# Side-chain changes in an antibody Fv modelled against a YigZ family protein

The starting design was an antibody Fv that lay across a strand and neighbouring helices of a YigZ family protein from Metamycoplasma.

Target sequence: MEIIEIKKSKFLPFIFDIQDKSDVKKIYAYLKKEYPKAAHYVSAYIYRNEKNVLCGGFDNDGEPCGGRHILNILEIKKIENKAIFVVRFFGGIKLGSGGLARAFTKAAALLFKN

Starting design: VH: DVQLQESGPGLVKPSQSLSLTCSVTGYSIANHYEWNWIRQFPGNKLEWMGYISYGGNTAYNPSLKNRVSITRDTSKNQFFLKLNSVTAEDTARYYCTRLQPPREYWGQGTLVTVSA VL: DIVMTQSQKFMSTSVGDRVSITCKASQNINSRLAWYQQKPGQSPKLLIYSADIRNTGVPDRFTGSGSGTDFTLTINNMKSEDLADYFCQQWNKLPLTFGAGTKLELK

Predicted starting complex, target first:
């Protein structure tokens, strides 16, 4: 798996199929068990509900940013019924908010590289 | 929605090679995940045979002792199983799968009988 | 290889019963365990993953528990549609390995 590493922080991107927000909660629980030493599990999602209505959101999981930027990628690419998670391992060196935003964006973008 | 479907000969003679195709719709096998082959013997025992990753890397069950190879054709969105030197003990239902919760996908399975 | 042992090949039960199916790993697998249900003529269906996370669409009468080496799938208020084969599967280490299965039958 290709990852983003900046100032010793590691950003691991994942993409999952979902039907609704309950799937997003289950994926969060799954990733916490799979990567228990990670600091944050930042996510964004878009799905079409049973009434064919687009629903979406993001969760920064205690980071100051990131989730909105991942959601923008899903929206620009018109991706539906997916959740993206970026799992962060803290490297001991703080990133500014601009650096964090770029790190989460670059990590999520790796999921769509050719 | 993602669908996987196995195809190939249902009858193979001992000492020959078993060759199967998994056709995938609804998702590119080159984008993410590991794409697996699993077989189920008479008596219901399940055995993971191996996978090919989205990047083209493979991993195999050591119990198959290099008889197995898994390849793909990303332009057709298909991946393939080849099992060499088959015996009657290779008689099983063969599934192709994508094993990542919460949305796992299994083909319907195809029965392969190894008989003279 | 990590050996997954389901000590009961068959279990007789009645509708309404509480049924517990066990699975033991030969070494620590943390919570990297799935439970599958398989009915005749069908492929396995994922019920529980990460030992206790119920897959979407699975009734809440199905509960997974355990960690390390000892795992249990519990069916509360067993229903006739729950008659099936049940398999545990670990993903802590390749090769992926399955239990031999437990067939749930009516008394």
């Amino acid at each position: 798996m290709e990852i983003i590493e900046i100032k010793k922080s590691k950003f691991l991107p994942f993409i999952f199929d979902i039907q609704d927000k309950s799937d997003v909660k289950k994926i969060y629980a799954y990733l916490k068990k799979e990567y228990p030493k990670a600091a944050h599990y930042v996510s964004a999602y878009i799905y079409r509900n049973e009434k064919n209505v687009l629903c979406g959101g993001f969760d920064n999981d205690g980071e100051p940013c990131g989730g909105r930027h991942i959601l923008n990628i899903l929206e620009i690419k018109k991706i539906e019924n997916k959740a993206i998670f970026v799992v962060r391992f803290f490297g001991g060196i703080k990133l500014g908010s601009g650096g964090l935003a770029r790190a989460f964006t670059k990590a999520a973008a790796l999921l769509f590289k050719n | 929605d993602v669908q996987l479907q196995e195809s190939g000969p249902g009858l193979v003679k001992p000492s020959q090679s078993l060759s199967l195709t998994c056709s995938v719709t609804g998702y590119s096998i080159a984008n993410h995940y590991e794409w697996n082959w699993i077989r189920q013997f008479p008596g219901n025992k399940l055995e993971w045979m191996g996978y090919i990753s989205y990047g083209g890397n493979t991993a195999y069950n050591p119990s198959l002792k290099n008889r197995v190879s898994i390849t793909r054709d990303t332009s057709k969105n298909q991946f393939f199983l080849k099992l060499n030197s088959v015996t009657a003990e290779d008689t099983a239902r063969y599934y192709c799968t994508r094993l990542q919760p919460p949305r796992e996908y299994w083909g319907q399975g195809t029965l392969v009988t190894v008989s003279a | 290889d990590i050996v997954m042992t389901q000590s009961q090949k068959f279990m007789s039960t009645s509708v309404g019963d509480r049924v517990s199916i066990t699975c033991k790993a030969s070494q620590n697998i943390n919570s990297r365990l799935a439970w599958y249900q398989q009915k005749p003529g069908q492929s396995p269906k994922l019920l529980i993953y990460s030992a206790d996370i119920r897959n979407t669409g699975v009734p809440d009468r199905f509960t997974g528990s355990g960690s390390g080496t000892d795992f249990t799938l519990t069916i509360n208020n067993m229903k006739s549609e729950d008659l099936a084969d049940y398999f545990c599967q670990q993903w802590n280490k390749l090769p992926l390995t399955f239990g031999a299965g437990t067939k749930l039958e009516l008394k």

Residues are numbered sequentially along each chain, and those without a heavy-chain or light-chain label belong to the target. The heavy chain mainly covered the strand from Ile15 to Asp17, reaching Gln19 and Leu111 nearby. The light chain followed the helix bearing Asp23, Lys26, Tyr30, Lys33 and Glu34.

All structures were computed, and every judgement of binding came from those predictions rather than from measurement. Each design was compared with its parent, the best design up to that point.

## Lysine in place of heavy-chain Arg103, asparagine in place of light-chain Asp52

The arginine had rested against Asp17 and Gln19, and the aspartate had formed a salt bridge with Lys33. With both changes, binding would probably be severely compromised. The Fv adopted a different pose, in which neither new residue kept a steady contact. Losing either the arginine's broad guanidinium group or the aspartate's charge could have been responsible.

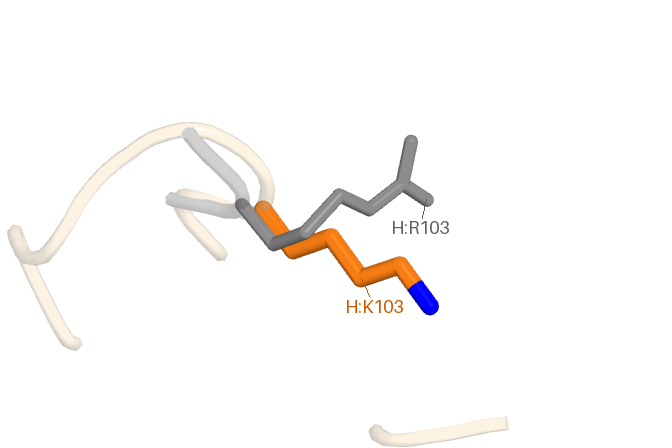
Lysine in place of heavy-chain Arg103, with the old binder superposed on the new pose and no target residue near enough to draw; close-ups show old side chains gray, new ones orange and target residues blue. In every panel, a dashed line is a polar contact in that particular model; a bond that most other predictions lack is treated as absent in the text.

## Isoleucine in place of heavy-chain Tyr27, lysine in place of heavy-chain Pro102

The tyrosine had only grazed Ile15 and Lys82, whereas the proline had sat against Phe16 and Ile27. For this pair, binding was expected to fall steeply. No reliable pose emerged. A charged lysine may have suited the proline's hydrophobic site poorly, although its effect was not isolated.

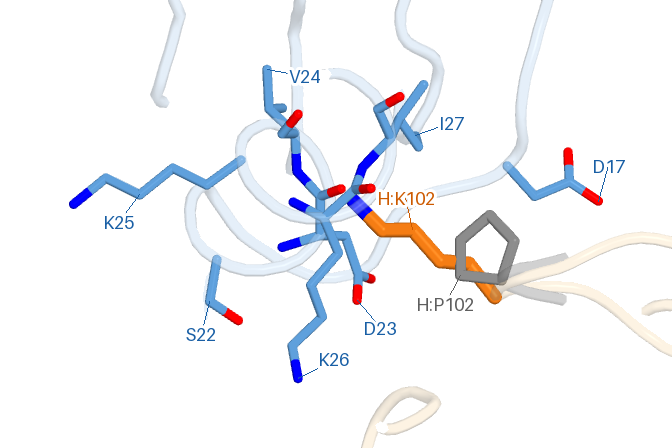
Lysine in place of heavy-chain Pro102, overlaid on the parent's pose near Asp23, Lys26 and Ile27.

## Asparagine in place of heavy-chain Arg103, tyrosine in place of light-chain Thr56

The arginine had lain along Asp17 and Gln19, and the threonine had hydrogen-bonded to Asp23. This design's predicted grip was looser than the parent's. Both new residues bonded to the Asp17 backbone, and heavy-chain Tyr54 reached Met1 and Glu2. These gains apparently did not offset losses that included the bond from heavy-chain His32 to Leu111 and the salt bridge from heavy-chain Arg98 to Asp17.

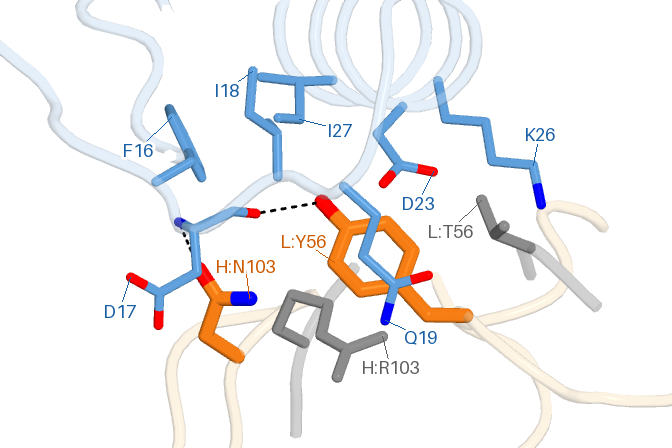
Asparagine in place of heavy-chain Arg103 and tyrosine in place of light-chain Thr56, with Asp17, Gln19 and Asp23.

## Glutamate in place of heavy-chain Pro101, tyrosine in place of light-chain Asn55

The proline had leaned on Tyr30, while the asparagine had just brushed Lys26. The changes were judged strongly destabilizing for the modelled complex. The Fv could not be placed with confidence, so no contacts explained the result. Exchanging a rigid ring for a flexible acid may have unsettled CDR-H3, but the tyrosine could also have contributed.

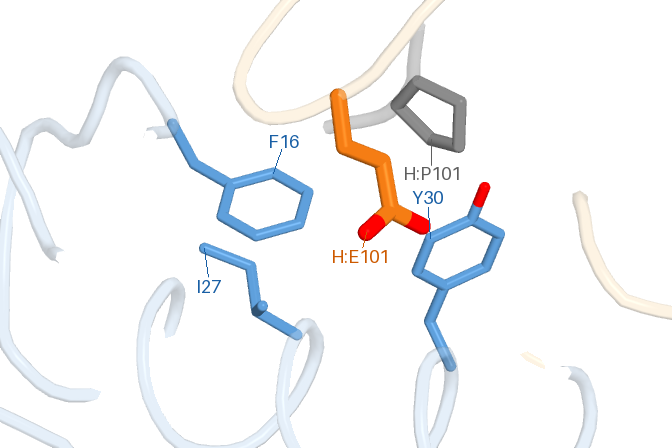
Glutamate in place of heavy-chain Pro101, overlaid on the parent's pose beside Phe16, Ile27 and Tyr30.

## Lysine in place of heavy-chain Arg98

This arginine had formed a salt bridge with Asp17. With lysine there, predicted binding got better, and the design became the parent. The lysine scarcely reached Asp17, but heavy-chain Tyr33 now hydrogen-bonded to that residue's side chain and backbone, and heavy-chain Tyr27 met Lys82. Some packing against Phe16, Tyr30 and Leu111 was lost. The slimmer side chain may have let its neighbours settle more favorably around Asp17.

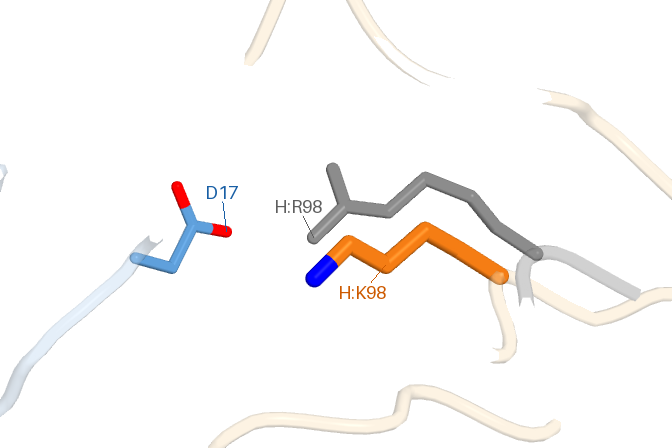
Lysine in place of heavy-chain Arg98, shown with Asp17.

## Phenylalanine in place of heavy-chain His32, isoleucine in place of heavy-chain Gln100

The histidine had touched Ile15 and Phe112 and bonded to the Leu111 backbone, and the glutamine had lain against Phe16. Next to the parent, this design was predicted to bind far worse. Both replacements kept hydrophobic contact with those residues, and light-chain Trp91 gained a bond to Glu34. Phenylalanine could not make the backbone bond, but the contacts hardly explained so large a decline.

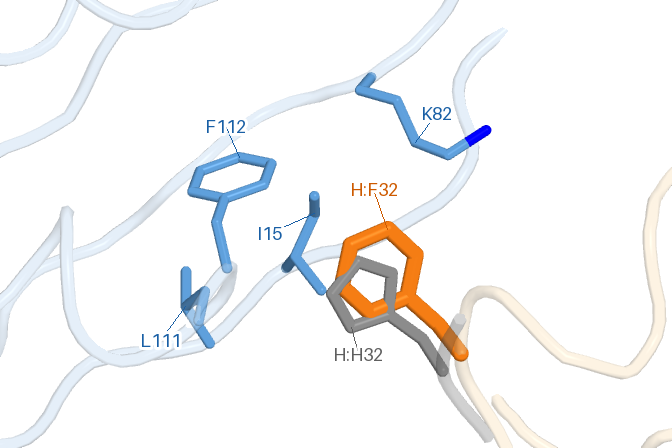
Phenylalanine in place of heavy-chain His32, among Ile15, Leu111 and Phe112.

## Serine in place of heavy-chain Arg103

In the parent, the arginine had covered Asp17 and hydrogen-bonded to Gln19. With serine alone, binding would probably be greatly weakened. The prediction gave no dependable arrangement of the complex. Serine was presumably too short to span this acidic and polar patch, and it offered no complementary charge.

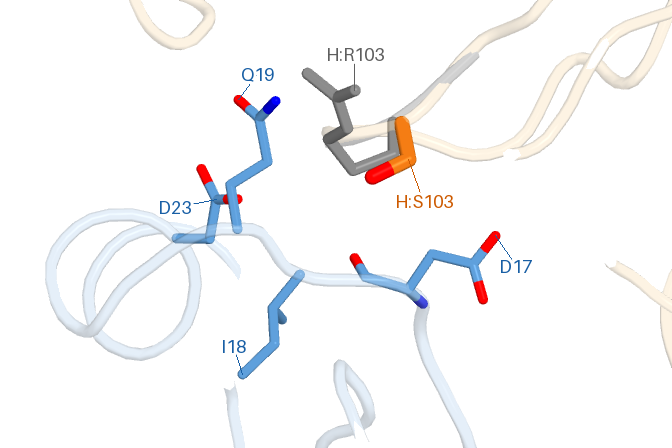
Serine in place of heavy-chain Arg103, overlaid on the parent's pose near Asp17, Ile18 and Gln19.

## Leucine in place of heavy-chain Pro102

The proline had by now settled against Asp23 and Ile27. For leucine, the model expected binding to fall. The larger side chain kept those contacts and added Lys26, while heavy-chain Pro101 regained Tyr30, but heavy-chain Tyr105 lost its hold on Asp17. Proline's compactness and backbone constraint may have mattered more than extra hydrophobic surface.

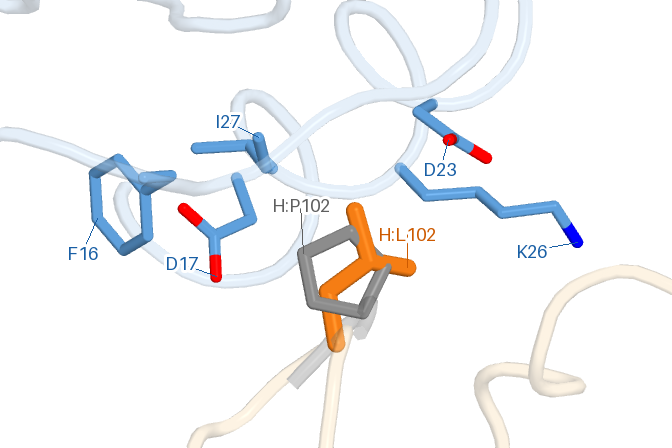
Leucine in place of heavy-chain Pro102, with Asp23, Lys26 and Ile27.

## Asparagine in place of heavy-chain His32, serine in place of heavy-chain Arg103

The histidine had engaged Ile15, Leu111 and Phe112, and the arginine Asp17 and Gln19. The computed grip of this design was much looser. The pose shifted, leaving the asparagine only glancing at Ile15 and the serine without a lasting partner. Since serine had been damaging by itself, the asparagine's share remained unclear.

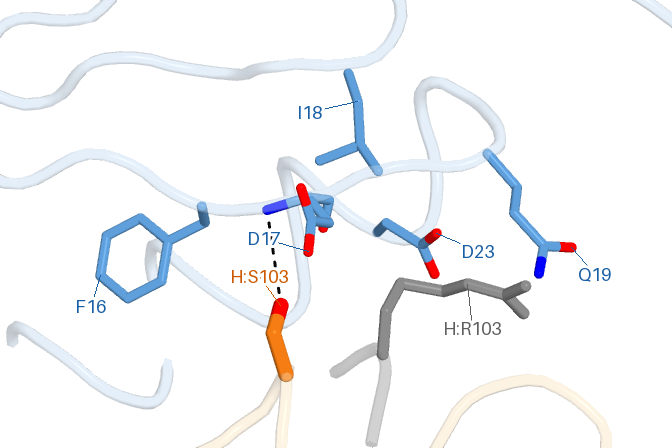
Serine in place of heavy-chain Arg103, shown with Asp17, Ile18 and Gln19.

## Tryptophan in place of light-chain Tyr49

This framework tyrosine had rested on Tyr30. The change was judged stabilizing for predicted binding and was carried forward. Tryptophan reached Lys26 and Ile27 as well as Tyr30, so its larger ring probably covered the helix face more fully. Heavy-chain Pro102 regained Phe16 and light-chain Ser50 added a bond to Lys33, although heavy-chain Arg103 lost its bond to Gln19.

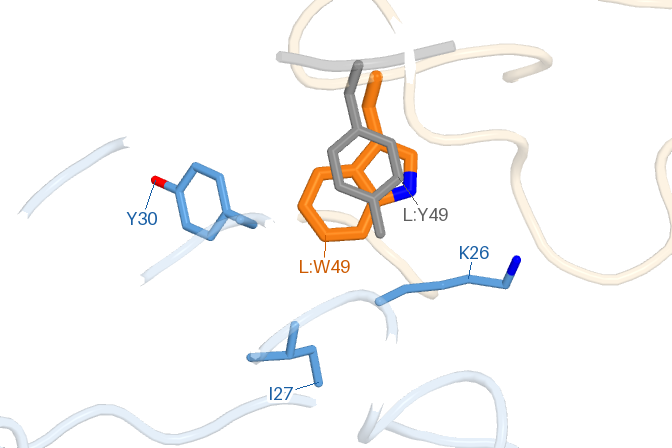
Tryptophan in place of light-chain Tyr49, with Lys26, Ile27 and Tyr30.

## Valine in place of light-chain Thr56

The threonine had hydrogen-bonded to Asp23. When it came to valine, modelled binding got worse. Valine nestled against Ser22, Asp23 and Lys26, and heavy-chain Arg103 recovered its bond to Gln19. Because valine resembles threonine in shape but lacks the hydroxyl, the comparison suggested that Asp23 was better served by a hydrogen bond than by nonpolar contact.

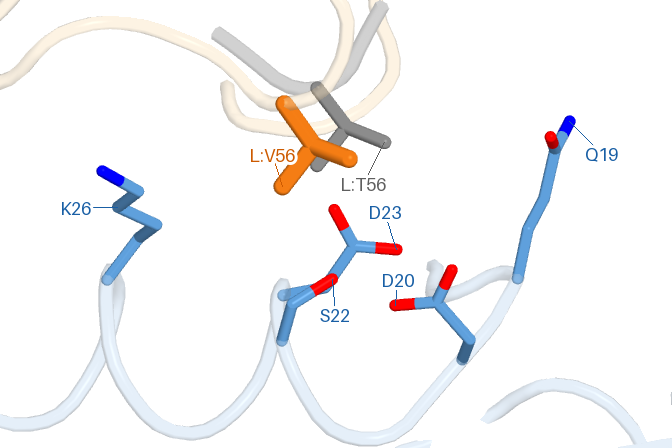
Valine in place of light-chain Thr56, beside Ser22, Asp23 and Lys26.

## Lysine in place of light-chain Ser50

The serine had bonded to Lys33 through both backbone and side chain. Compared with the parent, the lysine design was expected to bind far less well. No trustworthy pose was found. A long, positive side chain plausibly crowded the site and repelled Lys33.

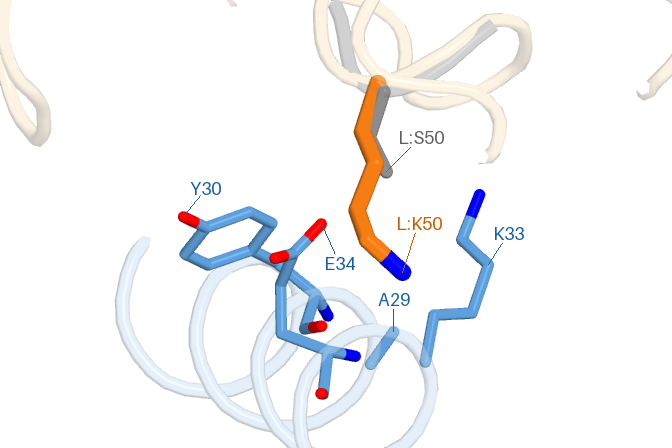
Lysine in place of light-chain Ser50, overlaid on the parent's pose near Tyr30, Lys33 and Glu34.

## Glutamine in place of heavy-chain Tyr27, isoleucine in place of light-chain Arg54

The tyrosine had contacted Lys82, and the arginine had bonded to Lys26 through its own backbone. With both changes, binding would probably be improved, and this design became the parent. Glutamine hydrogen-bonded to Asp17, while isoleucine preserved the backbone bond. Heavy-chain His32 traded its bond to Leu111 for packing, and heavy-chain Tyr33 met Ile15. The new partner for Asp17 or the removal of positive charge near Lys26 might have helped, but neither was tested alone.

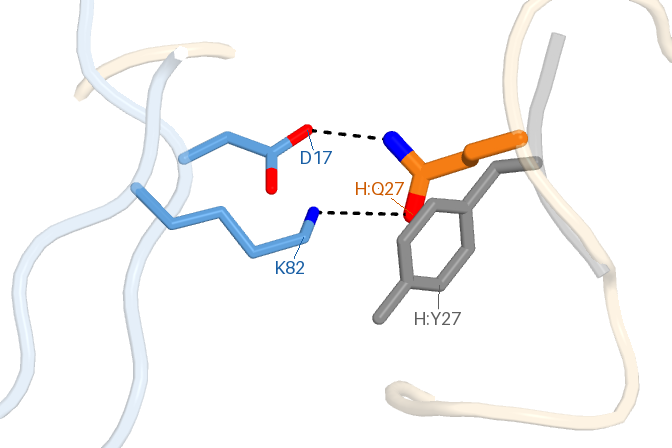
Glutamine in place of heavy-chain Tyr27, with Asp17 and Lys82.

## Asparagine in place of heavy-chain Lys98, tyrosine in place of light-chain Thr56

The lysine had made only marginal contact with Asp17, and the threonine had bonded to Asp23. For these changes, binding was expected to drop sharply. Asparagine found no consistent partner, and tyrosine merely skimmed Ser22, Asp23 and Lys26. Heavy-chain Arg103 gained a salt bridge to Asp23, but packing against Phe16 and Leu111 diminished. Losing the threonine's bond, the charge near Asp17, or both, may have been costly.

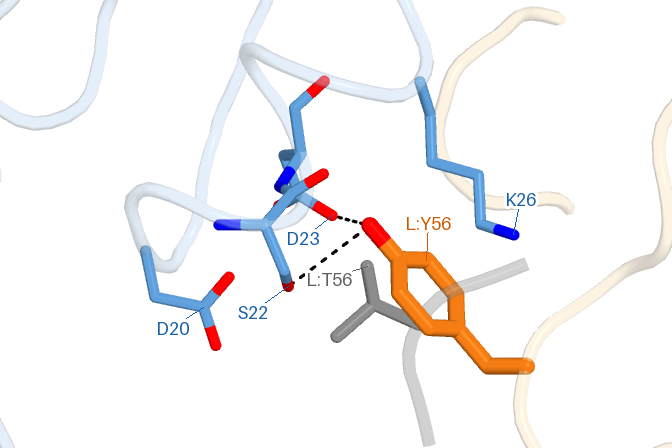
Tyrosine in place of light-chain Thr56, near Ser22, Asp23 and Lys26.

## Asparagine in place of heavy-chain Pro102, tryptophan in place of light-chain Asp52

The proline had fitted against Phe16, Asp23 and Ile27, and the aspartate had paired with Lys33. This design's predicted hold was far looser than the parent's. Asparagine kept Phe16 and bonded to the Asp17 backbone but left the helix, while tryptophan lay against Ala29 and Lys33 without a salt bridge. Heavy-chain Lys98 paired with Asp17 but approached the like-charged Lys82. Either change could have driven the decline.

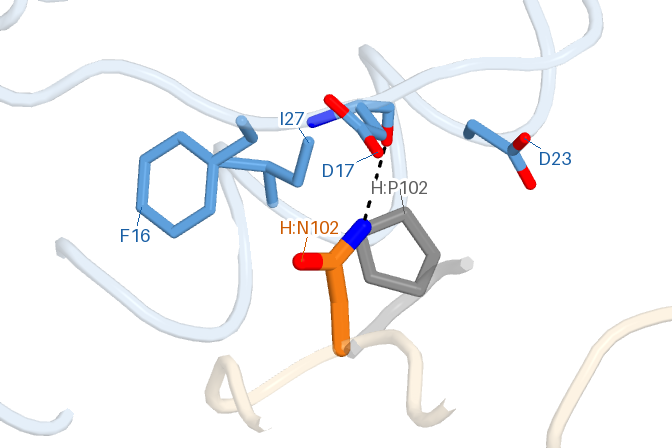
Asparagine in place of heavy-chain Pro102, with Phe16, Asp17, Asp23 and Ile27.

## The resulting design and the target's preferences

The best design carried glutamine in place of heavy-chain Tyr27, lysine in place of heavy-chain Arg98, tryptophan in place of light-chain Tyr49 and isoleucine in place of light-chain Arg54. Its interface was modelled with confidence, and it was predicted to bind far better than the starting design.

Final design: VH: DVQLQESGPGLVKPSQSLSLTCSVTGQSIANHYEWNWIRQFPGNKLEWMGYISYGGNTAYNPSLKNRVSITRDTSKNQFFLKLNSVTAEDTARYYCTKLQPPREYWGQGTLVTVSA VL: DIVMTQSQKFMSTSVGDRVSITCKASQNINSRLAWYQQKPGQSPKLLIWSADIINTGVPDRFTGSGSGTDFTLTINNMKSEDLADYFCQQWNKLPLTFGAGTKLELK

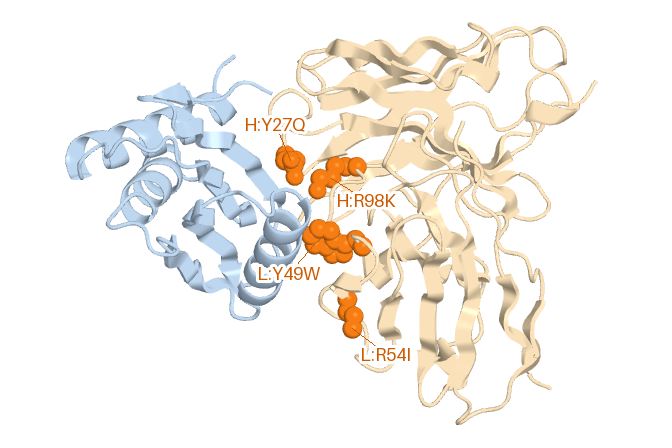
The whole final complex, with the target pale blue, the binder pale orange and side chains that differ from the start as orange spheres.

On the strand side, the predictions favored surrounding Asp17 with hydrogen-bond donors, here heavy-chain Gln27, Tyr33 and Tyr105, with lysine preferred to arginine at heavy-chain position 98. They also favored keeping heavy-chain Arg103 along Asp17 to Gln19 and compact heavy-chain Pro102 between Phe16 and Ile27. Heavy-chain His32 covered Ile15, Leu111 and Phe112, and heavy-chain Gln100 covered Phe16, though neither was varied alone.

Along the helix, the predictions favored a large aromatic ring at light-chain position 49 over Lys26, Ile27 and Tyr30, flanked by polar partners: light-chain Thr56 for Asp23, and light-chain Ser50 and Asp52 for Lys33, with the aspartate's value inferred only from paired changes. They argued against placing lysine beside Lys33, shortening heavy-chain Arg103, replacing heavy-chain Pro102, or giving up the hydrogen bond to Asp23 for nonpolar contact.